Target, Protein ElaA: MMEIEWRDYAHHELDTTTLYSMLALRSQVFVVEQQCPYLDLDGLDLVGDNRHVLALHQQRVLACARILAPADAQSPVAIGRVVVSDEARGLRLGVALMQQALSSCEHHWPEHQQYLSAQAHLQGFYQQLGFTPYGDVYSEDGIPHISMQRGPSHA
Starting binder, a 92-residue minibinder: MKKMTKEEVYELLKEDLKGMYSYAYEKGTEEEKKKVSERIEKDSKLIAKAIVEGKSFAEFVKSNSLGGLSFVEEWYIDKAYEAALEKYRESQ

Structure prediction before any mutation:
């Protein structure tokens, strides 16, 4: 039975081993498995008030999501770089990871909406989490995408 | 009180999985629709086989029979698998 330890890190709380493991997982999933040859390391992982939510098992990173702090009071908090390891297949970590990420967003930025860019045909997954699509479908990496936003829960 | 056959499980899965792919691609080209249909048929056959063999979703997905599923795609497959498994078991 695999036991999952959840962590919600400010970027500067990551030690080098954990950071490396997180980035290795993203590279394995996005580049190797999904063959998306884009610049995953975009300069935003270690700046400002950005955060990383991790699922750990025996110090290995099995899932991660990046939370980009809002740029100003009218901007949403962005969730991206959401990956689950092939090793965690069947553990249903995708929903749990998103729930942890949303909890982090609500705790740190309660006045802000959450934002993500979803593959258009997969938007139903995010709708179940409270996201609503908006705007037009656009192409990203040759795949149709749609913007989605959620919250804030109050008022 | 008729037991569900593997073919009946397969047909149920085909209808459920259409939601996953056709939900986002209803405006797709005829070529895109054909590719999705072929994937649905292939996936439905593999899932139906696993269900009648008594496999849990966790056992099925760990076998990686469907190949490179994202975690969102896995979520959709999970829902279809559990719904079909429930109906299959109720019919037995």
């Amino acid at each position: 039975m695999m036991e999952i330890e959840w962590r919600d890190y400010a970027h500067h709380e990551l030690d080098t081993t954990t950071l490396y493991s997180m980035l290795a997982l993203r590279s394995q999933v996005f580049v190797v498995e999904q063959q998306c040859p884009y610049l995953d390391l975009d300069g935003l992982d270690l700046v400002g008030d950005n955060r990383h939510v991790l699922a750990l098992h025996q110090q290995r990173v099995l899932a991660c999501a990046r939370i980009l702090a809002p740029a100003d009071a009218q901007s949403p908090v962005a969730i991206g770089r959401v990956v689950v390891s092939d090793e965690a297949r069947g553990l249903r970590l995708g929903v749990a990871l998103m729930q942890q990420a949303l909890s982090s967003c609500e705790h740190h930025w309660p006045e802000h909406q959450q934002y993500l860019s979803a593959q258009a045909h997969l938007q139903g997954f995010y709708q179940q989490l409270g996201f609503t699509p908006y705007g037009d479908v656009y192409s990203e990496d040759g795949i149709p995408h749609i913007s989605m936003q959620r919250g804030p829960s109050h008022a | 009180m008729k037991k569900m056959t593997k073919e009946e499980v397969y047909e149920l899965l085909k209808e459920d999985l259409k939601g996953m792919y056709s939900y986002a691609y209803e405006k797709g080209t005829e070529e895109e629709k054909k590719k999705v249909s072929e994937r649905i048929e292939k996936d439905s056959k593999l899932i139906a086989k696993a269900i009648v063999e008594g496999k849990s979703f966790a056992e099925f997905v760990k076998s990686n029979s469907l190949g490179g599923l994202s975690f969102v795609e896995e979520w959709y497959i999970d829902k279809a698998y559990e719904a079909a498994l429930e109906k299959y078991r109720e019919s037995q």

What does this patch of ElaA offer a binder? Two arginines, R89 and R92, bring positive charge. V82, V84 and F125 are greasy, and the backbone at G90, G124 and F125 can take part in hydrogen bonds. The starting binder meets the patch mostly with its fourth helix. There F71 sits against V82, V84, G94 and F125, V72 meets L122 and F125, and W75 covers G124, F125 and Q128. The E74 side chain lies on R89 and hydrogen-bonds to the backbone of G90, while D78 and E82 form salt bridges with R92. From helix 3, V61 adds a contact with R89.

Everything here is computed, not measured: both the structures and the verdicts on binding come from modelled complexes. Whether any of these designs binds in a test tube is unknown. Each step mutates the parent, the best design so far.

## Step 1: Y25F, E74M, Y76E

In helix 1, Y25 has no steady contact with the target. In helix 4, E74 holds R89 and G90, and the Y76 side chain rests on L122 and G124 and hydrogen-bonds to the backbone of G124 and F125. Is the Y25F, E74M, Y76E variant a better binder than the parent? Disagree, if you were tempted: it is predicted to bind far worse, and the parent stays. The model settles on no reliable placement, so there are no new contacts to read. One likely factor is that methionine cannot replace glutamate's charge beside R89, but the three mutations are not separated.

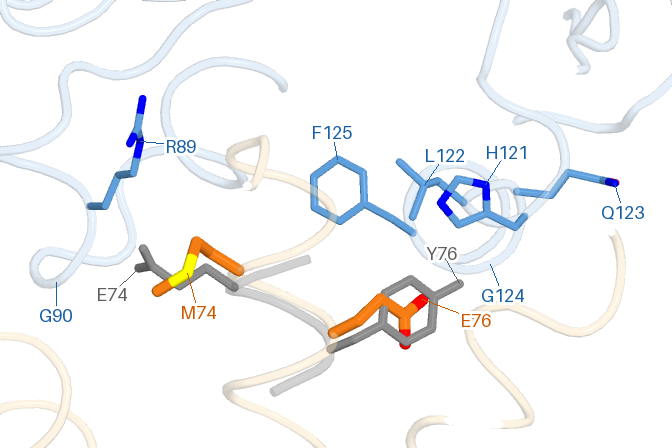
Close-up of E74M and Y76E, old side chains gray and new ones orange, with target residues including R89, G90, L122, G124 and F125 in blue. The close-ups each come from a single predicted structure, whose polar contacts are dashed; only those that persist from model to model count as bonds in the text.

## Step 2: V61W, L69Y, Y76V

V61 lies on R89, L69 in the loop before helix 4 only grazes it, and Y76 has the contacts we just met. How do we evaluate V61W, L69Y and Y76V together: better binder, worse, or equivalent? Worse, by prediction, so the parent stays. W61 does reach G90 as well as R89, F57 and E74 also gain contact with G90, and E74 hydrogen-bonds to the backbone of L91. Y69 still only grazes R89, but V76 touches nothing steadily. Perhaps the new contacts don't repay the loss of tyrosine's polar group.

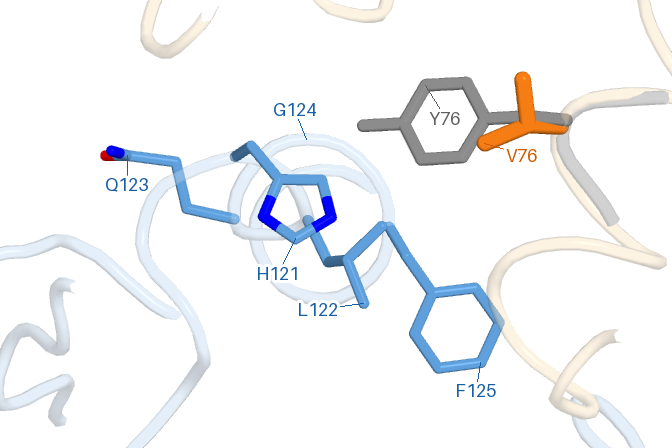
Close-up of Y76V near the target's L122, G124 and F125.

## Step 3: A24I, Y25A, N64S

A24 and Y25 in helix 1 have no steady contact, and N64, in a loop, brushes R89. Should we worry that A24I, Y25A and N64S might wreck binding? No, they seem to leave it alone: the prediction is about equal, and the parent is kept. I24 now rests on H121, while A25 and S64 touch nothing steadily. One added greasy contact, it seems, need not shift the balance.

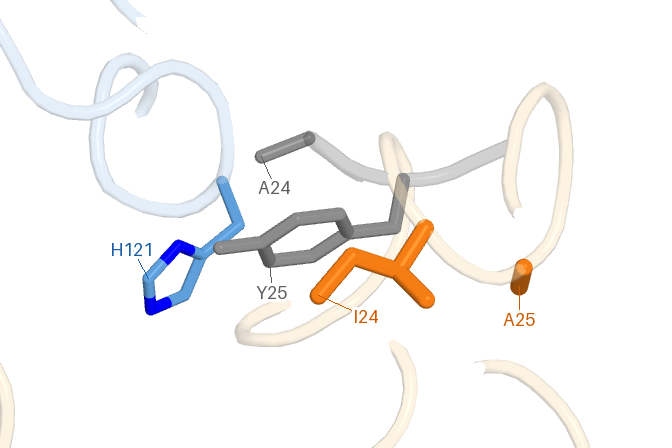
Close-up of A24I and Y25A beside the target's H121, with the old binder laid onto the new pose.

## Step 4: V72L, Y76I

V72 sits on L122 and F125, and Y76 is next door on L122 and G124 with its hydrogen bonds. With V72L and Y76I, does the binder become less sticky toward the target? Yes, much less sticky, according to the model, and the parent stays. No dependable pose emerges. Isoleucine cannot make tyrosine's side-chain hydrogen bonds, which may contribute, but the effect of the bulkier leucine can't be told apart from it.

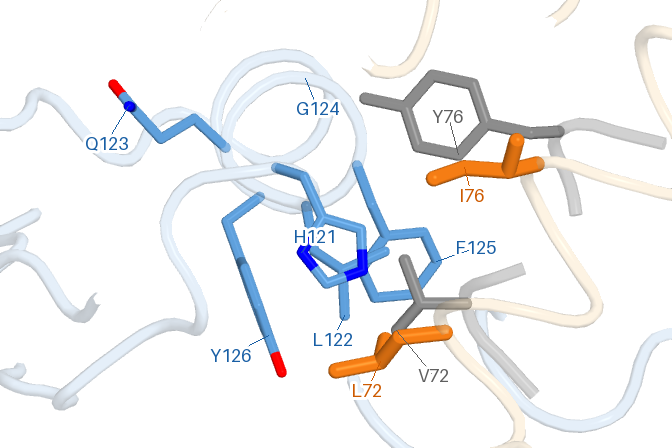
Close-up of V72L and Y76I near the target's L122, G124, F125 and Y126.

## Step 5: F71Y, E73T, E74K

F71 fills the greasy patch of V82, V84, G94 and F125, E73 skims L122, and E74 holds R89 and G90. Is the F71Y, E73T, E74K variant an improvement on the parent? No, it's a long step backward in the predictions, and the parent stays. The interface is not placed reliably. Lysine puts a positive charge where the target already has R89, a plausible source of repulsion, though three mutations share the blame.

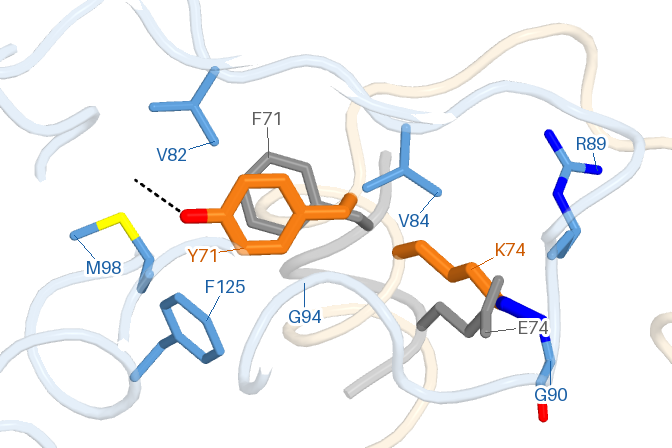
Close-up of F71Y and E74K near the target's V82, V84, R89, G90, G94 and F125.

## Step 6: Y23N, E74G

Y23, in helix 1, has no steady contact, while E74 has its usual pair, R89 and G90. Would Y23N with E74G tighten or loosen the grip? Loosen it greatly, the model says, so the parent stays. Again no trustworthy pose appears. Glycine has no side chain with which to keep E74's contacts, which probably matters, but N23 came along too.

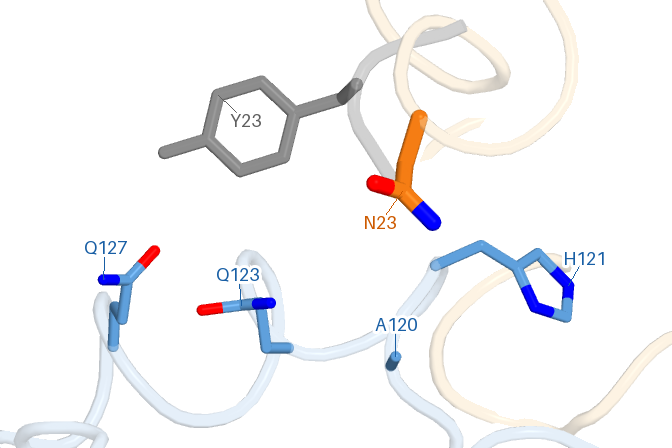
Close-up of Y23N near the target's A120, H121, Q123 and Q127, with the variant laid onto the earlier design's pose.

## Step 7: Y23W, E32L

Neither Y23 in helix 1 nor E32 in helix 2 touches the target steadily. Would you agree that the Y23W, E32L variant binds better than the parent? Agree: it is predicted to be better, and it becomes the new parent. W23 now covers A120, H121 and V137, L32 meets H121 and P144, and E73 gains contact with L122. A broad aromatic ring and a greasy side chain plausibly suit this largely nonpolar corner. The share owed to each is unknown.

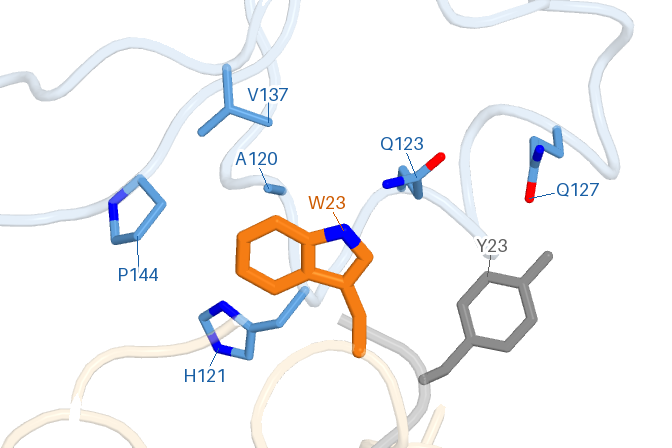
Close-up of Y23W near the target's A120, H121, V137 and P144.

## Step 8: L69I, Y76I

In this parent, L69's backbone hydrogen-bonds to R89, and Y76 rests on L122 while its side chain hydrogen-bonds to the backbone of G124. Better, worse or equivalent, then, for L69I with Y76I? Better, by prediction, and both mutations are carried forward. I69 keeps the backbone hydrogen bond and now packs against R89, while I76 only skims L122. The added contact at 69 may outweigh what is lost at 76. Remember that Y76I also appeared in step 4, in different company and with a different result.

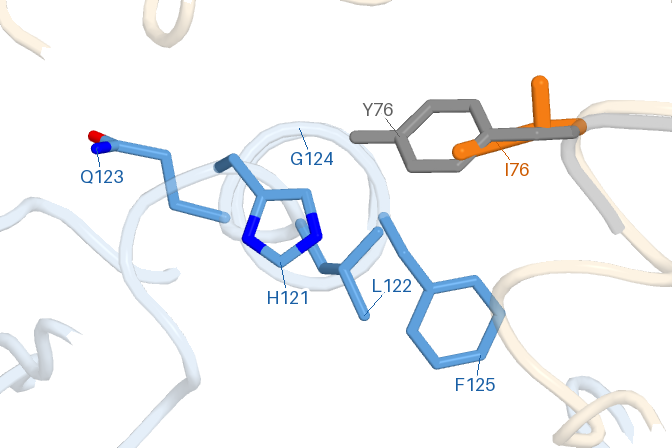
Close-up of Y76I near the target's L122, G124 and F125.

## Step 9: G67S, D78K

G67's backbone hydrogen-bonds to R89 from the loop, and D78 in helix 4 forms a salt bridge with R92. Might G67S and D78K wreck binding? Yes, it is predicted to worsen badly, and the parent stays. The model finds no convincing pose. Swapping aspartate for lysine sets positive against positive at R92, a likely problem, though G67S is not cleared.

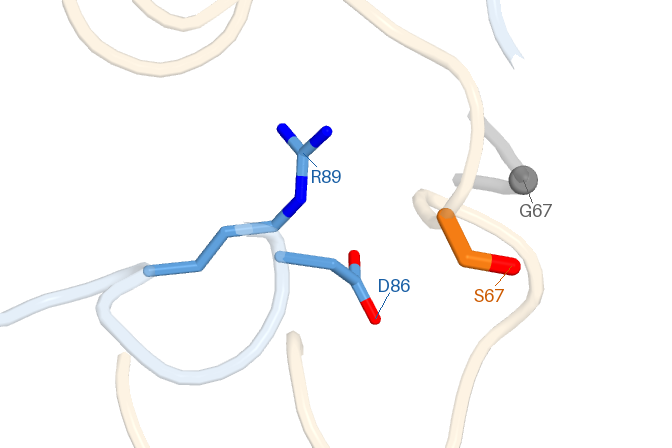
Close-up of G67S near the target's D86 and R89.

## Step 10: Y10K, F71V, V72A

Y10 in helix 1 touches nothing steadily, F71 fills the V82, V84, G94 and F125 patch, and V72 meets L122, F125 and Y126. With Y10K, F71V and V72A, is the binder less sticky? No, stickier, the model predicts, and this variant becomes the parent. V71 keeps all four of phenylalanine's contacts, A72 gives up only Y126, K10 stays clear of the target, and F57 and V61 now reach G90. Smaller greasy side chains evidently can serve this patch, but the contacts don't show which mutation brings the gain.

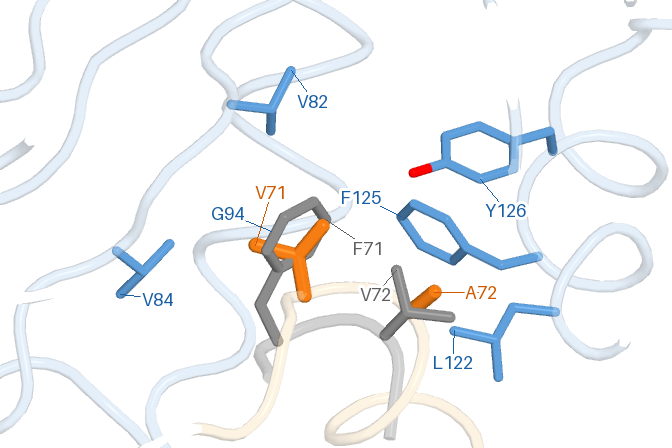
Close-up of F71V and V72A near the target's V82, V84, G94, L122, F125 and Y126.

## Step 11: V71Y, A72V, E74D

V71 sits in the greasy patch, A72 on L122 and F125, and E74 on R89 with its hydrogen bond at G90. Do V71Y, A72V and E74D improve on this parent? No, they're predicted to set it back severely, and the parent stays. No firm pose results. Aspartate keeps the negative charge but is shorter, so charge alone may not be enough at 74. Tyrosine's polar group may also sit poorly among the valines.

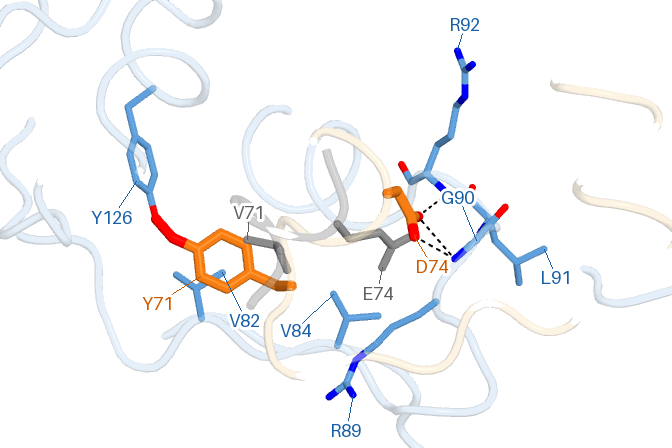
Close-up of V71Y and E74D near the target's V82, V84, R89, G90 and Y126.

## Step 12: I69L, V71F

I69 packs against R89, and V71 holds its four greasy neighbors. Do I69L and V71F tighten or loosen the grip? They loosen it a great deal, by prediction, and the parent stays. Yet F71 touches the same four residues. L69 merely grazes R89, L32 loses H121, and F57 and V61 lose G90. Those losses fit the verdict, but they don't reveal which mutation causes them, and both residues had served in earlier parents.

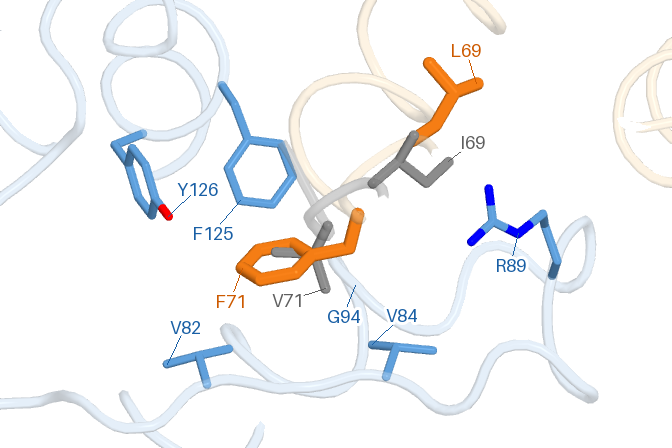
Close-up of I69L and V71F near the target's V82, V84, R89, G94 and F125.

## Step 13: V71D, W75Y

V71 is in the greasy patch, and W75 covers G124, F125 and Q128. Could the V71D, W75Y variant be a better binder than the parent? Disagree: it is modelled as far worse, and the parent stays. The pose is not reliable. A charged aspartate facing V82, V84 and F125 is a likely culprit, but the smaller ring at 75 may contribute.

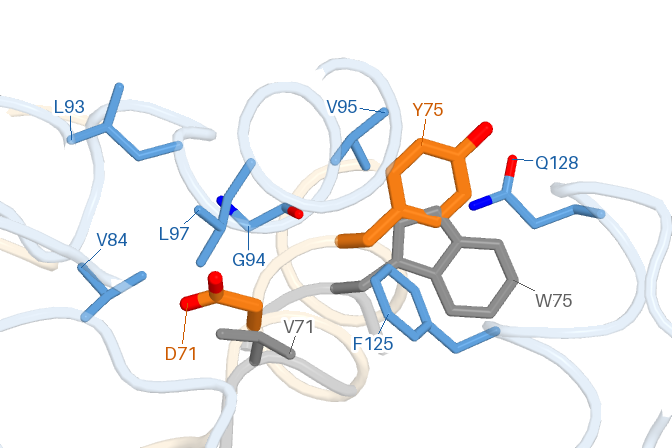
Close-up of V71D and W75Y near the target's V84, G94, F125 and Q128, with the variant laid onto the earlier design's pose.

## Step 14: E73K, D78N

E73 rests on L122, and D78 both packs against R92 and forms a salt bridge with it. Is the E73K, D78N pair better, worse or equivalent? Far worse, in the predictions, so the parent stays. No clear pose is found. Asparagine is neutral and cannot form the salt bridge, a probable part of the loss, with E73K's part unresolved.

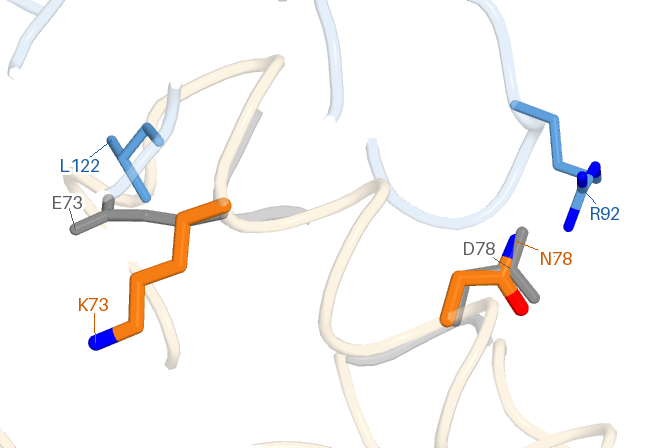
Close-up of E73K and D78N near the target's L122 and R92.

## Step 15: L32E, E74Y

L32 sits on H121 and P144, and E74 on R89 and G90. Should L32E and E74Y worry us? Yes, binding is predicted to worsen greatly, and the parent stays. This time the contacts can be read. E32 keeps P144 but loses H121, which W23 loses too. Y74 still packs on R89, but its side chain hydrogen-bonds to the backbone of R89 instead of G90. F57 loses G90 and V61 loses R89. New contacts from V71 to V83, A72 to Y126 and I76 to L122 don't compensate. A charged side chain probably suits the H121 corner less well than leucine.

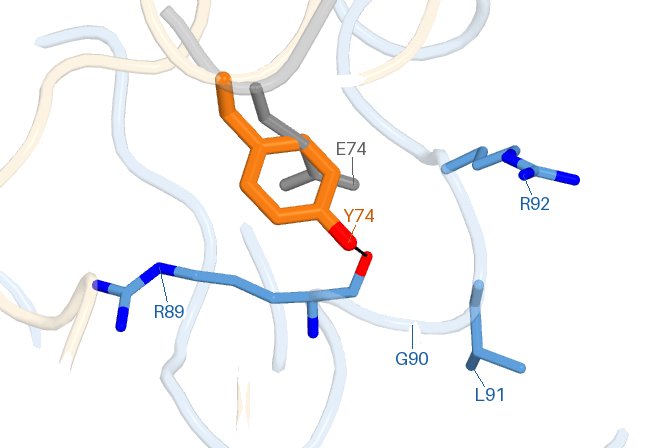
Close-up of E74Y near the target's R89, G90, L91 and R92.

## The design that stands

The best design is the parent from step 10, predicted to bind far better than the start and placed confidently by the model.

Final binder: MKKMTKEEVKELLKEDLKGMYSWAYEKGTEELKKKVSERIEKDSKLIAKAIVEGKSFAEFVKSNSLGGISVAEEWIIDKAYEAALEKYRESQ

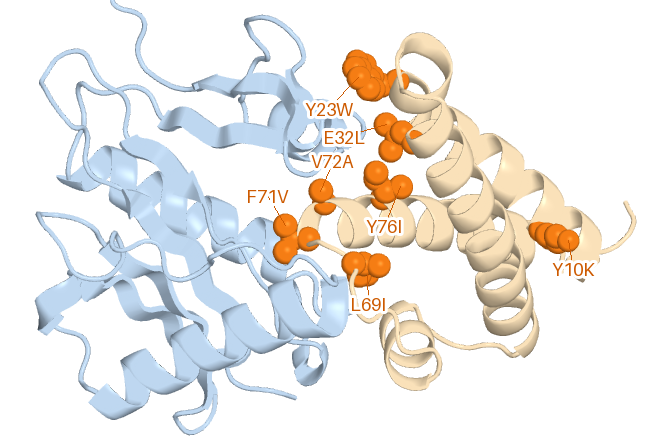
The whole final complex, target pale blue and binder pale orange, with the side chains that differ from the start as orange spheres.

## What this target wants

So which positions carry the interface? In helix 4, the predictions favor a purely greasy residue at 71, against V82, V84, G94 and F125. Valine serves in the final design and phenylalanine served earlier, while variants with tyrosine or aspartate fare far worse. Beside it, a small alanine or valine has served at 72, and tryptophan is the safe choice at 75.

Keep glutamate at 74, for R89 and G90: methionine, lysine, glycine, aspartate and tyrosine all appear in far worse variants, though never alone. Keep aspartate at 78 for its salt bridge with R92, since neither lysine nor asparagine came through. At 76, tyrosine's hydrogen bonds look dispensable once the rest of the interface is improved.

Beyond helix 4, the predictions favor tryptophan at 23 and leucine at 32 around H121 and P144, and isoleucine at 69 against R89. What should be avoided? Positive charge facing the arginines, and charge or needless polarity in the greasy patches. Because nearly every step combined mutations, treat these as well-supported hunches, best tested one mutation at a time.